The target is the Knr4/Smi1-like domain-containing protein from Helicobacter pylori.

Target sequence: METIPTNSELNWEFVEPLNEKALSGLEDQLKMGLSDAFKDFIKRSNYGFSQWRSFMVGNKSYTFKHVLNFNLEGKGLFIDFMKSLKEWLKPEEIIFANDGYGGYYLLNTASGVALFLDTDDGSKHALLHLKMFLKKLESRG

Starting minibinder sequence: MIEKHKKFGDKMRKKGGKFSEKDQKEFLKQLKELLKLVKELDKKGEFTEEILKELLKIDREYVDLIFTKMDKKPREENYKVYREIDAILEKQ

All structures and binding effects described here were predicted by computation, not measured.

## Mutant 1: L56A/D64A/L89D

The bottom line on L56A/D64A/L89D was poorer predicted binding than the starting design, which remained the parent. On binder helix 3, L56 had rested against target F14, F49 and W52, while D64 hydrogen-bonded to target H66 and touched F81. Binder L89, on helix 4, had only grazed target W52. The alanines probably gave up useful contact, but the mutant could not be placed reliably and no single edit could be blamed.

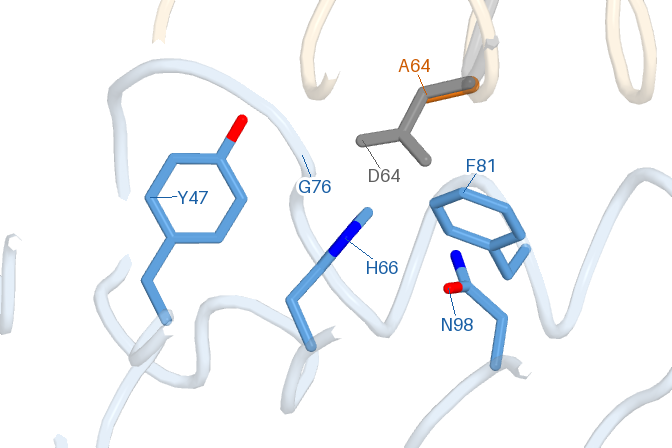
D64A overlaid on the parent's pose near target Y47, H66 and F81, with the old side chain gray, the new one orange and target residues blue. These views use one predicted model apiece and draw its polar contacts as dashes; the description keeps to bonds found in a majority of the models.

## Mutant 2: E61R/E90G

The predicted effect of E61R/E90G on binding was strongly negative. Binder E61 had formed a salt bridge with target K75, and binder E90 had lain against target W52. No dependable complex emerged. Arginine may have repelled the lysine, while glycine removed a side chain and may have loosened helix 4.

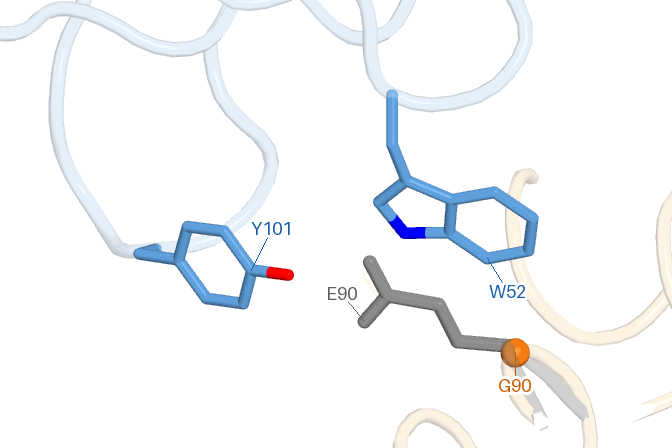
E90G overlaid on the parent's pose, with target W52 and Y101.

## Mutant 3: D59S/R60K/Y82D

The D59S/R60K/Y82D mutant was predicted to be a far worse binder than the parent. Target K65 had been held by a salt bridge from binder D59 and a hydrogen bond from Y82. Binder R60 had hydrogen-bonded to the target backbone at F14 and Y47 while lying against F14, Y47 and H66. The edits put all of this at risk together, and the mutant's position was too uncertain to show which loss mattered.

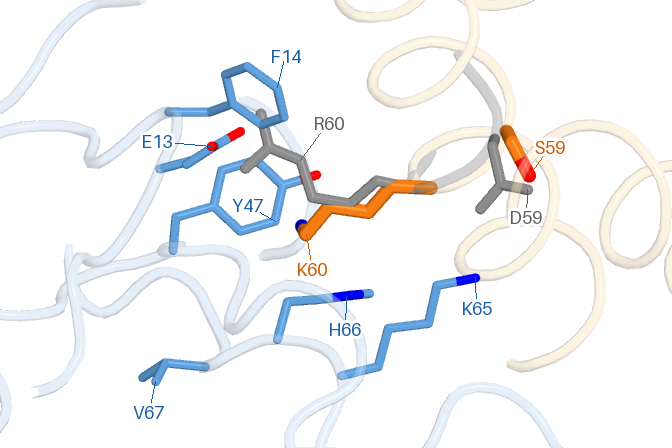
R60K and D59S overlaid on the parent's pose, with target F14, Y47, K65 and H66.

## Mutant 4: D64Q

For D64Q, computed affinity was far lower than the parent's. The binder's aspartate had hydrogen-bonded to target H66 and sat against F81, whereas the glutamine mutant found no convincing fit. Glutamine can still form hydrogen bonds but is longer and neutral, suggesting that this site depended on aspartate's short reach, its charge or both.

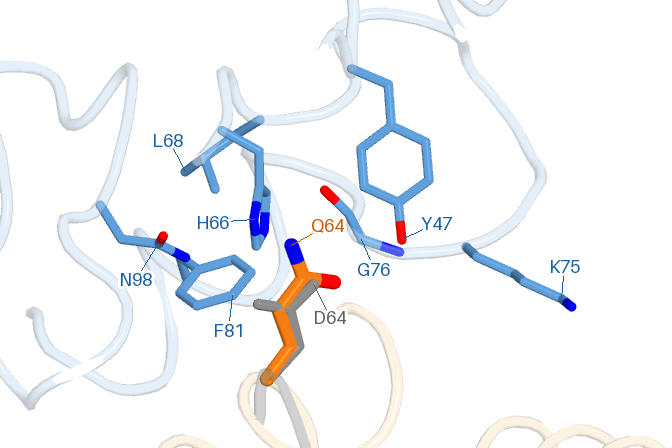
D64Q overlaid on the parent's pose, with target Y47, H66, K75 and F81.

## Mutant 5: D59Y

Given D59Y, modelled binding dropped sharply. The edit removed the binder carboxylate that had paired with target K65. Tyrosine cannot form that salt bridge, and its ring may also have crowded the site, although the model was too uncertain to show where it went.

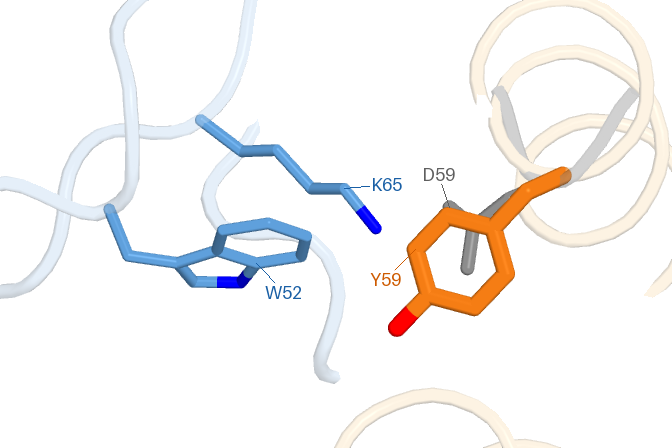
D59Y with target W52 and K65.

## Mutant 6: D59K

With D59K in place, binding was predicted to be weaker than for the parent. A positive side chain replaced the binder's acidic partner for target K65, and no reliable arrangement was found. The penalty was smaller than with tyrosine, so repulsion alone could not explain both results. The missing salt bridge was the likely common cause.

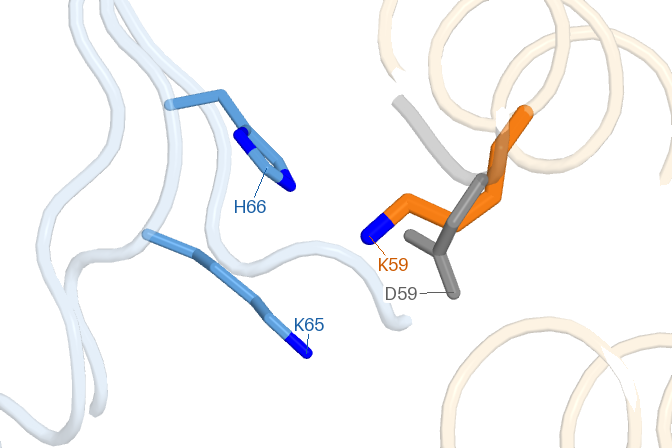
D59K with target K65 and H66.

## Mutant 7: L56K/T68P/E90A

L56K/T68P/E90A came down to much poorer predicted binding. In the parent, L56 had covered target F14, F49 and W52, E90 had touched target W52, and T68 had met target F81 while making a backbone hydrogen bond with S84. Proline lacks the amide hydrogen that a helix uses and might have distorted helix 3. With no trustworthy complex, its share could not be separated from that of the other edits.

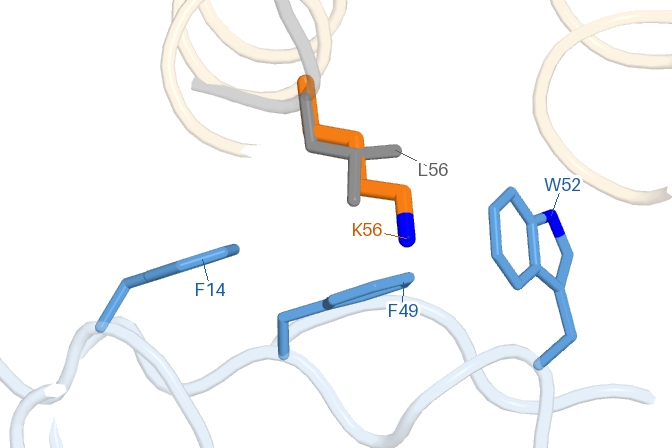
L56K overlaid on the parent's pose, with target F14, F49 and W52.

## Mutant 8: R60D

R60D had a large negative effect on computed binding. Binder R60 had reached the target backbone at F14 and Y47, and no credible binding mode survived its replacement. Aspartate is much shorter and cannot donate side-chain hydrogen bonds to backbone carbonyls, so it probably lost those links along with the packing against target Y47 and H66.

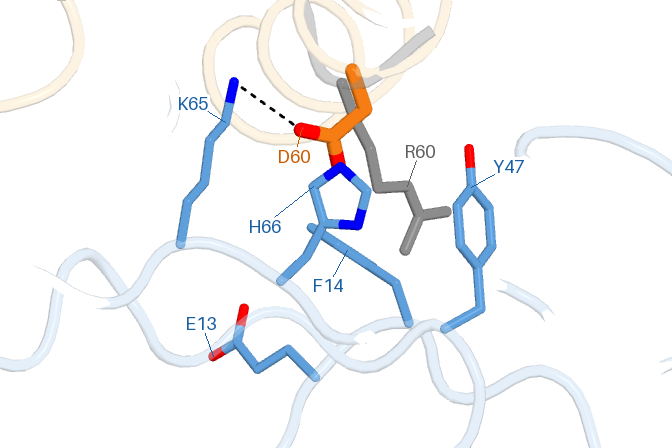
R60D with target E13, F14, Y47 and H66.

## Mutant 9: L56K

The L56K mutant was predicted to be a better binder than the parent. Like leucine, the binder's new lysine lay across target F14, F49 and W52, and it added a salt bridge with target E13. Its hydrocarbon stem apparently satisfied the aromatic patch while its tip reached the acid. This also pointed to T68P, E90A or both as the trouble in mutant 7. L56K was carried forward into the new parent.

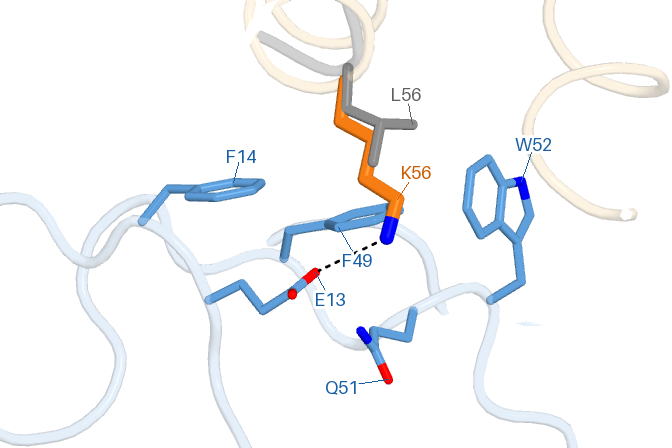
L56K with target E13, F14, F49 and W52.

## Mutant 10: K56L/R60Q/D86W

Modelled affinity for K56L/R60Q/D86W was far below that of the new parent. K56L gave up the bridge to target E13, and R60Q shortened and neutralized the side chain that reached the target backbone. Binder D86 had hydrogen-bonded to target W52 and Y101 and paired with K65, a network that bulky tryptophan was unlikely to reproduce. The new contacts were unresolved, but because leucine had fitted the starting design, suspicion fell mainly on the other two edits.

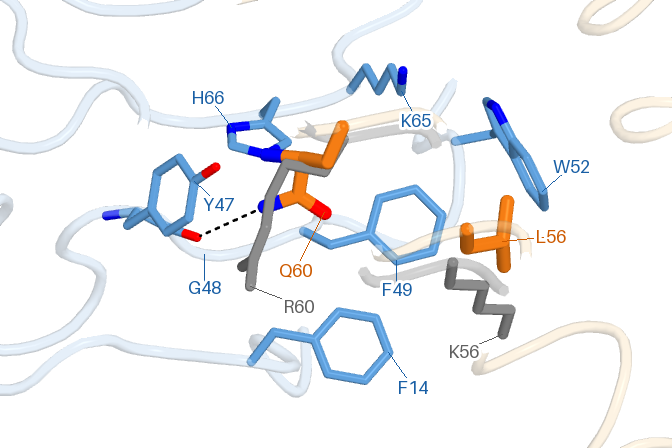
R60Q and K56L with target F14, Y47, F49, W52 and H66.

## Mutant 11: R60A/Y79T

Predicted binding fell steeply with R60A/Y79T. Alanine had no means of replacing the hydrogen bonds from binder R60 to the target backbone. Binder Y79 had leaned on target Y101 and hydrogen-bonded to its backbone, probably beyond threonine's reach. Either loss could have mattered, and the mutant had no well-defined position on the target.

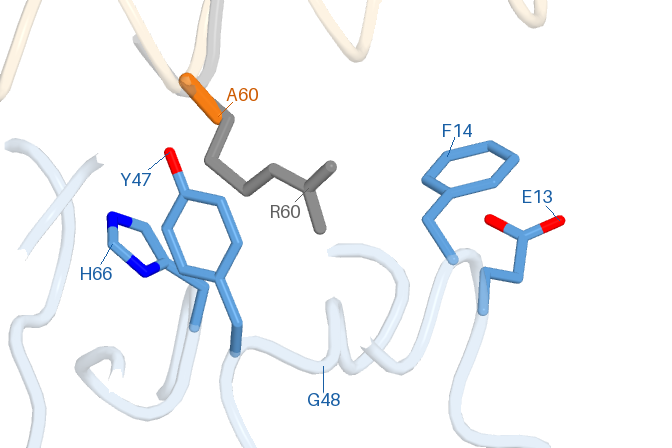
R60A overlaid on the parent's pose, with target F14, Y47 and H66.

## Mutant 12: D59S/R60K

With D59S/R60K in place, computed binding was much weaker than for the parent. As in mutant 3, no reliable complex formed, although binder Y82 was now intact. Serine removed the salt bridge to target K65, while lysine kept arginine's charge with less hydrogen-bonding capacity. The earlier single edits at binder position 59 made D59S a plausible cause, without isolating it.

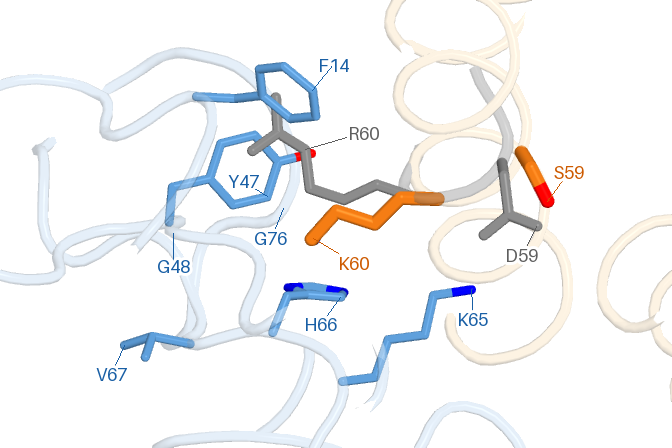
R60K and D59S overlaid on the parent's pose, with target F14, Y47, K65 and H66.

## Mutant 13: R13F/F67S/Y82N

The net result of R13F/F67S/Y82N was greatly improved predicted binding. Binder F67 had rested on target G102 and Y104. The serine instead touched target F81, hydrogen-bonded to Y104 and made a backbone hydrogen bond with S84. Binder F13 kept the contact with target K75 without arginine's like charge, and binder N82 preserved the hydrogen bond to target K65.

Elsewhere, binder D64, T68 and Y79 gained packing against target Y47, D80 and G100, respectively. Binder R60 lost its packing against target F14, and hydrogen bonds from D64 to target N98 and from Y79 to the target Y101 backbone disappeared. A closer fit around the serine and less repulsion at target K75 may both have helped, but no edit was tested alone. All three were carried forward.

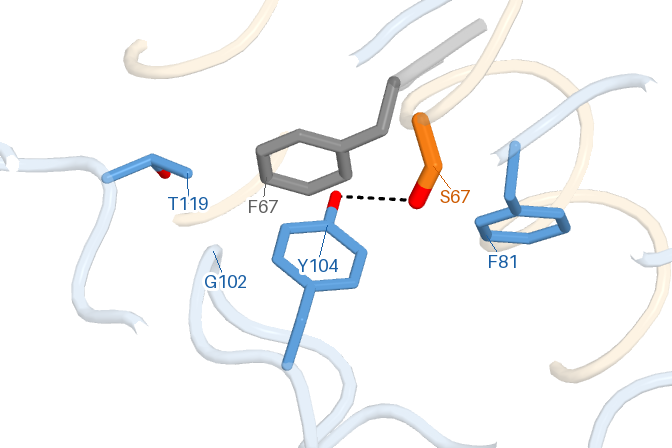
F67S with target F81, G102 and Y104.

## Mutant 14: K11D/R60K/N82Q

The modelled effect of K11D/R60K/N82Q on binding was about neutral, and the parent was kept. Binder position 11 had no consistent target contact before or after. Binder K60 retained arginine's hydrogen bonds to the backbone of target F14 and Y47, strengthening the case against D59S in mutants 3 and 12. Binder Q82 traded the hydrogen bond to target K65 for contact with Y101. Among other shifts that may have balanced out, binder K56 swapped its bridge with target E13 for a hydrogen bond to Q51.

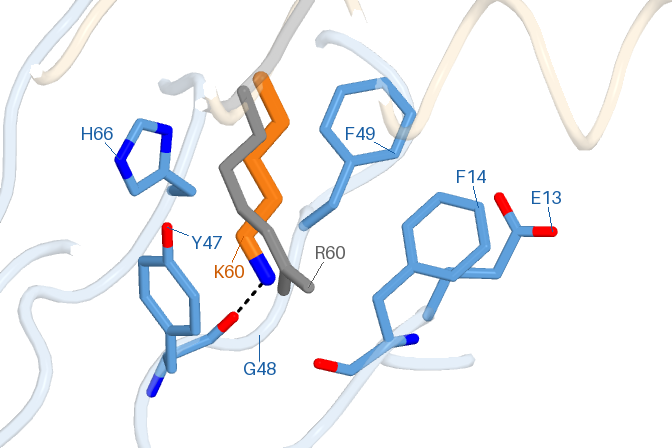
R60K with target F14, Y47 and H66.

## Mutant 15: K56L/E76K

The K56L/E76K mutant was computed to bind better than the parent, and both edits were carried forward. Binder L56 still covered target F14, F49 and W52 but lacked the bridge to E13. Binder E76 had been close to the similarly charged target D120, which the new lysine only brushed, and binder S67 gained packing against target Y104. Since lysine had beaten leucine in mutant 9, relief of repulsion at position 76 was the likelier explanation, though E76K was not isolated.

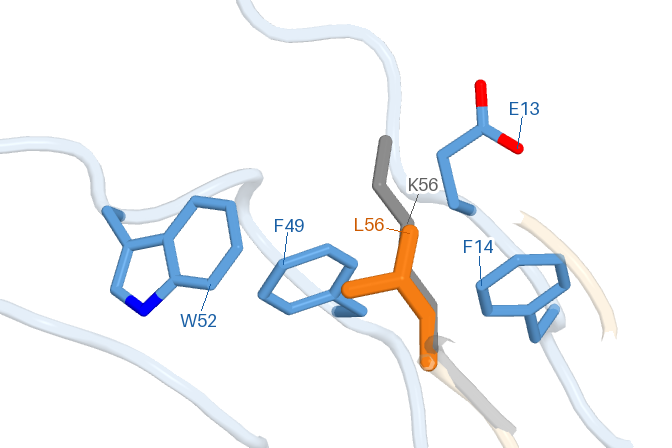
K56L with target E13, F14, F49 and W52.

## Mutant 16: F13S

For F13S, predicted affinity was lower than the parent's, and the edit was not kept. Binder F13 had lain against target K75, whereas serine made no lasting contact. The binder shifted: its E61 lost the salt bridge to target K75 and its K57 left target F14. Binder Y62 gained packing and a hydrogen bond with K75, apparently too little to compensate. The phenyl ring may have helped hold the binder in register.

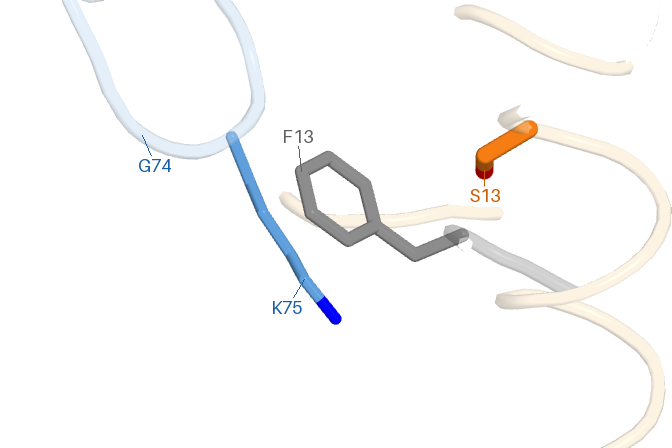
F13S with target G74 and K75.

## The resulting design

The best design was mutant 15, which differed from the start by R13F/F67S/E76K/Y82N and was predicted to bind far better, with a confidently modelled interface.

Final sequence: MIEKHKKFGDKMFKKGGKFSEKDQKEFLKQLKELLKLVKELDKKGEFTEEILKELLKIDREYVDLISTKMDKKPRKENYKVNREIDAILEKQ

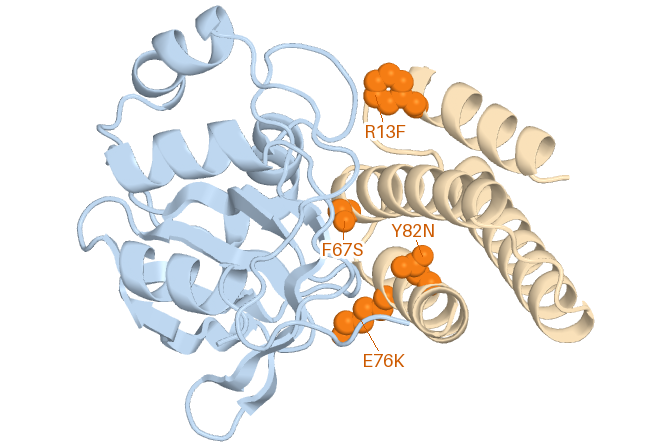
The final complex, with the target pale blue, the binder pale orange and side chains that differ from the start shown as orange spheres.

The predictions favored a polar core on binder helix 3: D59 paired with target K65, a long, positive side chain at 60 reaching the backbone of target F14 and Y47, and D64 against target Y47 and F81. Single edits showed all three positions to be sensitive. Binder position 56 suited leucine or lysine, both of which laid hydrocarbon over target F14, F49 and W52, while position 13 favored phenylalanine over serine beside target K75.

With less certainty, because the edits came in groups, the predictions favored a small polar residue at binder position 67, no acid at 76, tyrosine at 79 against target Y101, and aspartate at 86 linking target W52, K65 and Y101. They argued against removing the acids at binder positions 59 and 64 or making 60 short or acidic, and more tentatively against arginine at 61, proline at 68 and trimming the side chain at 90.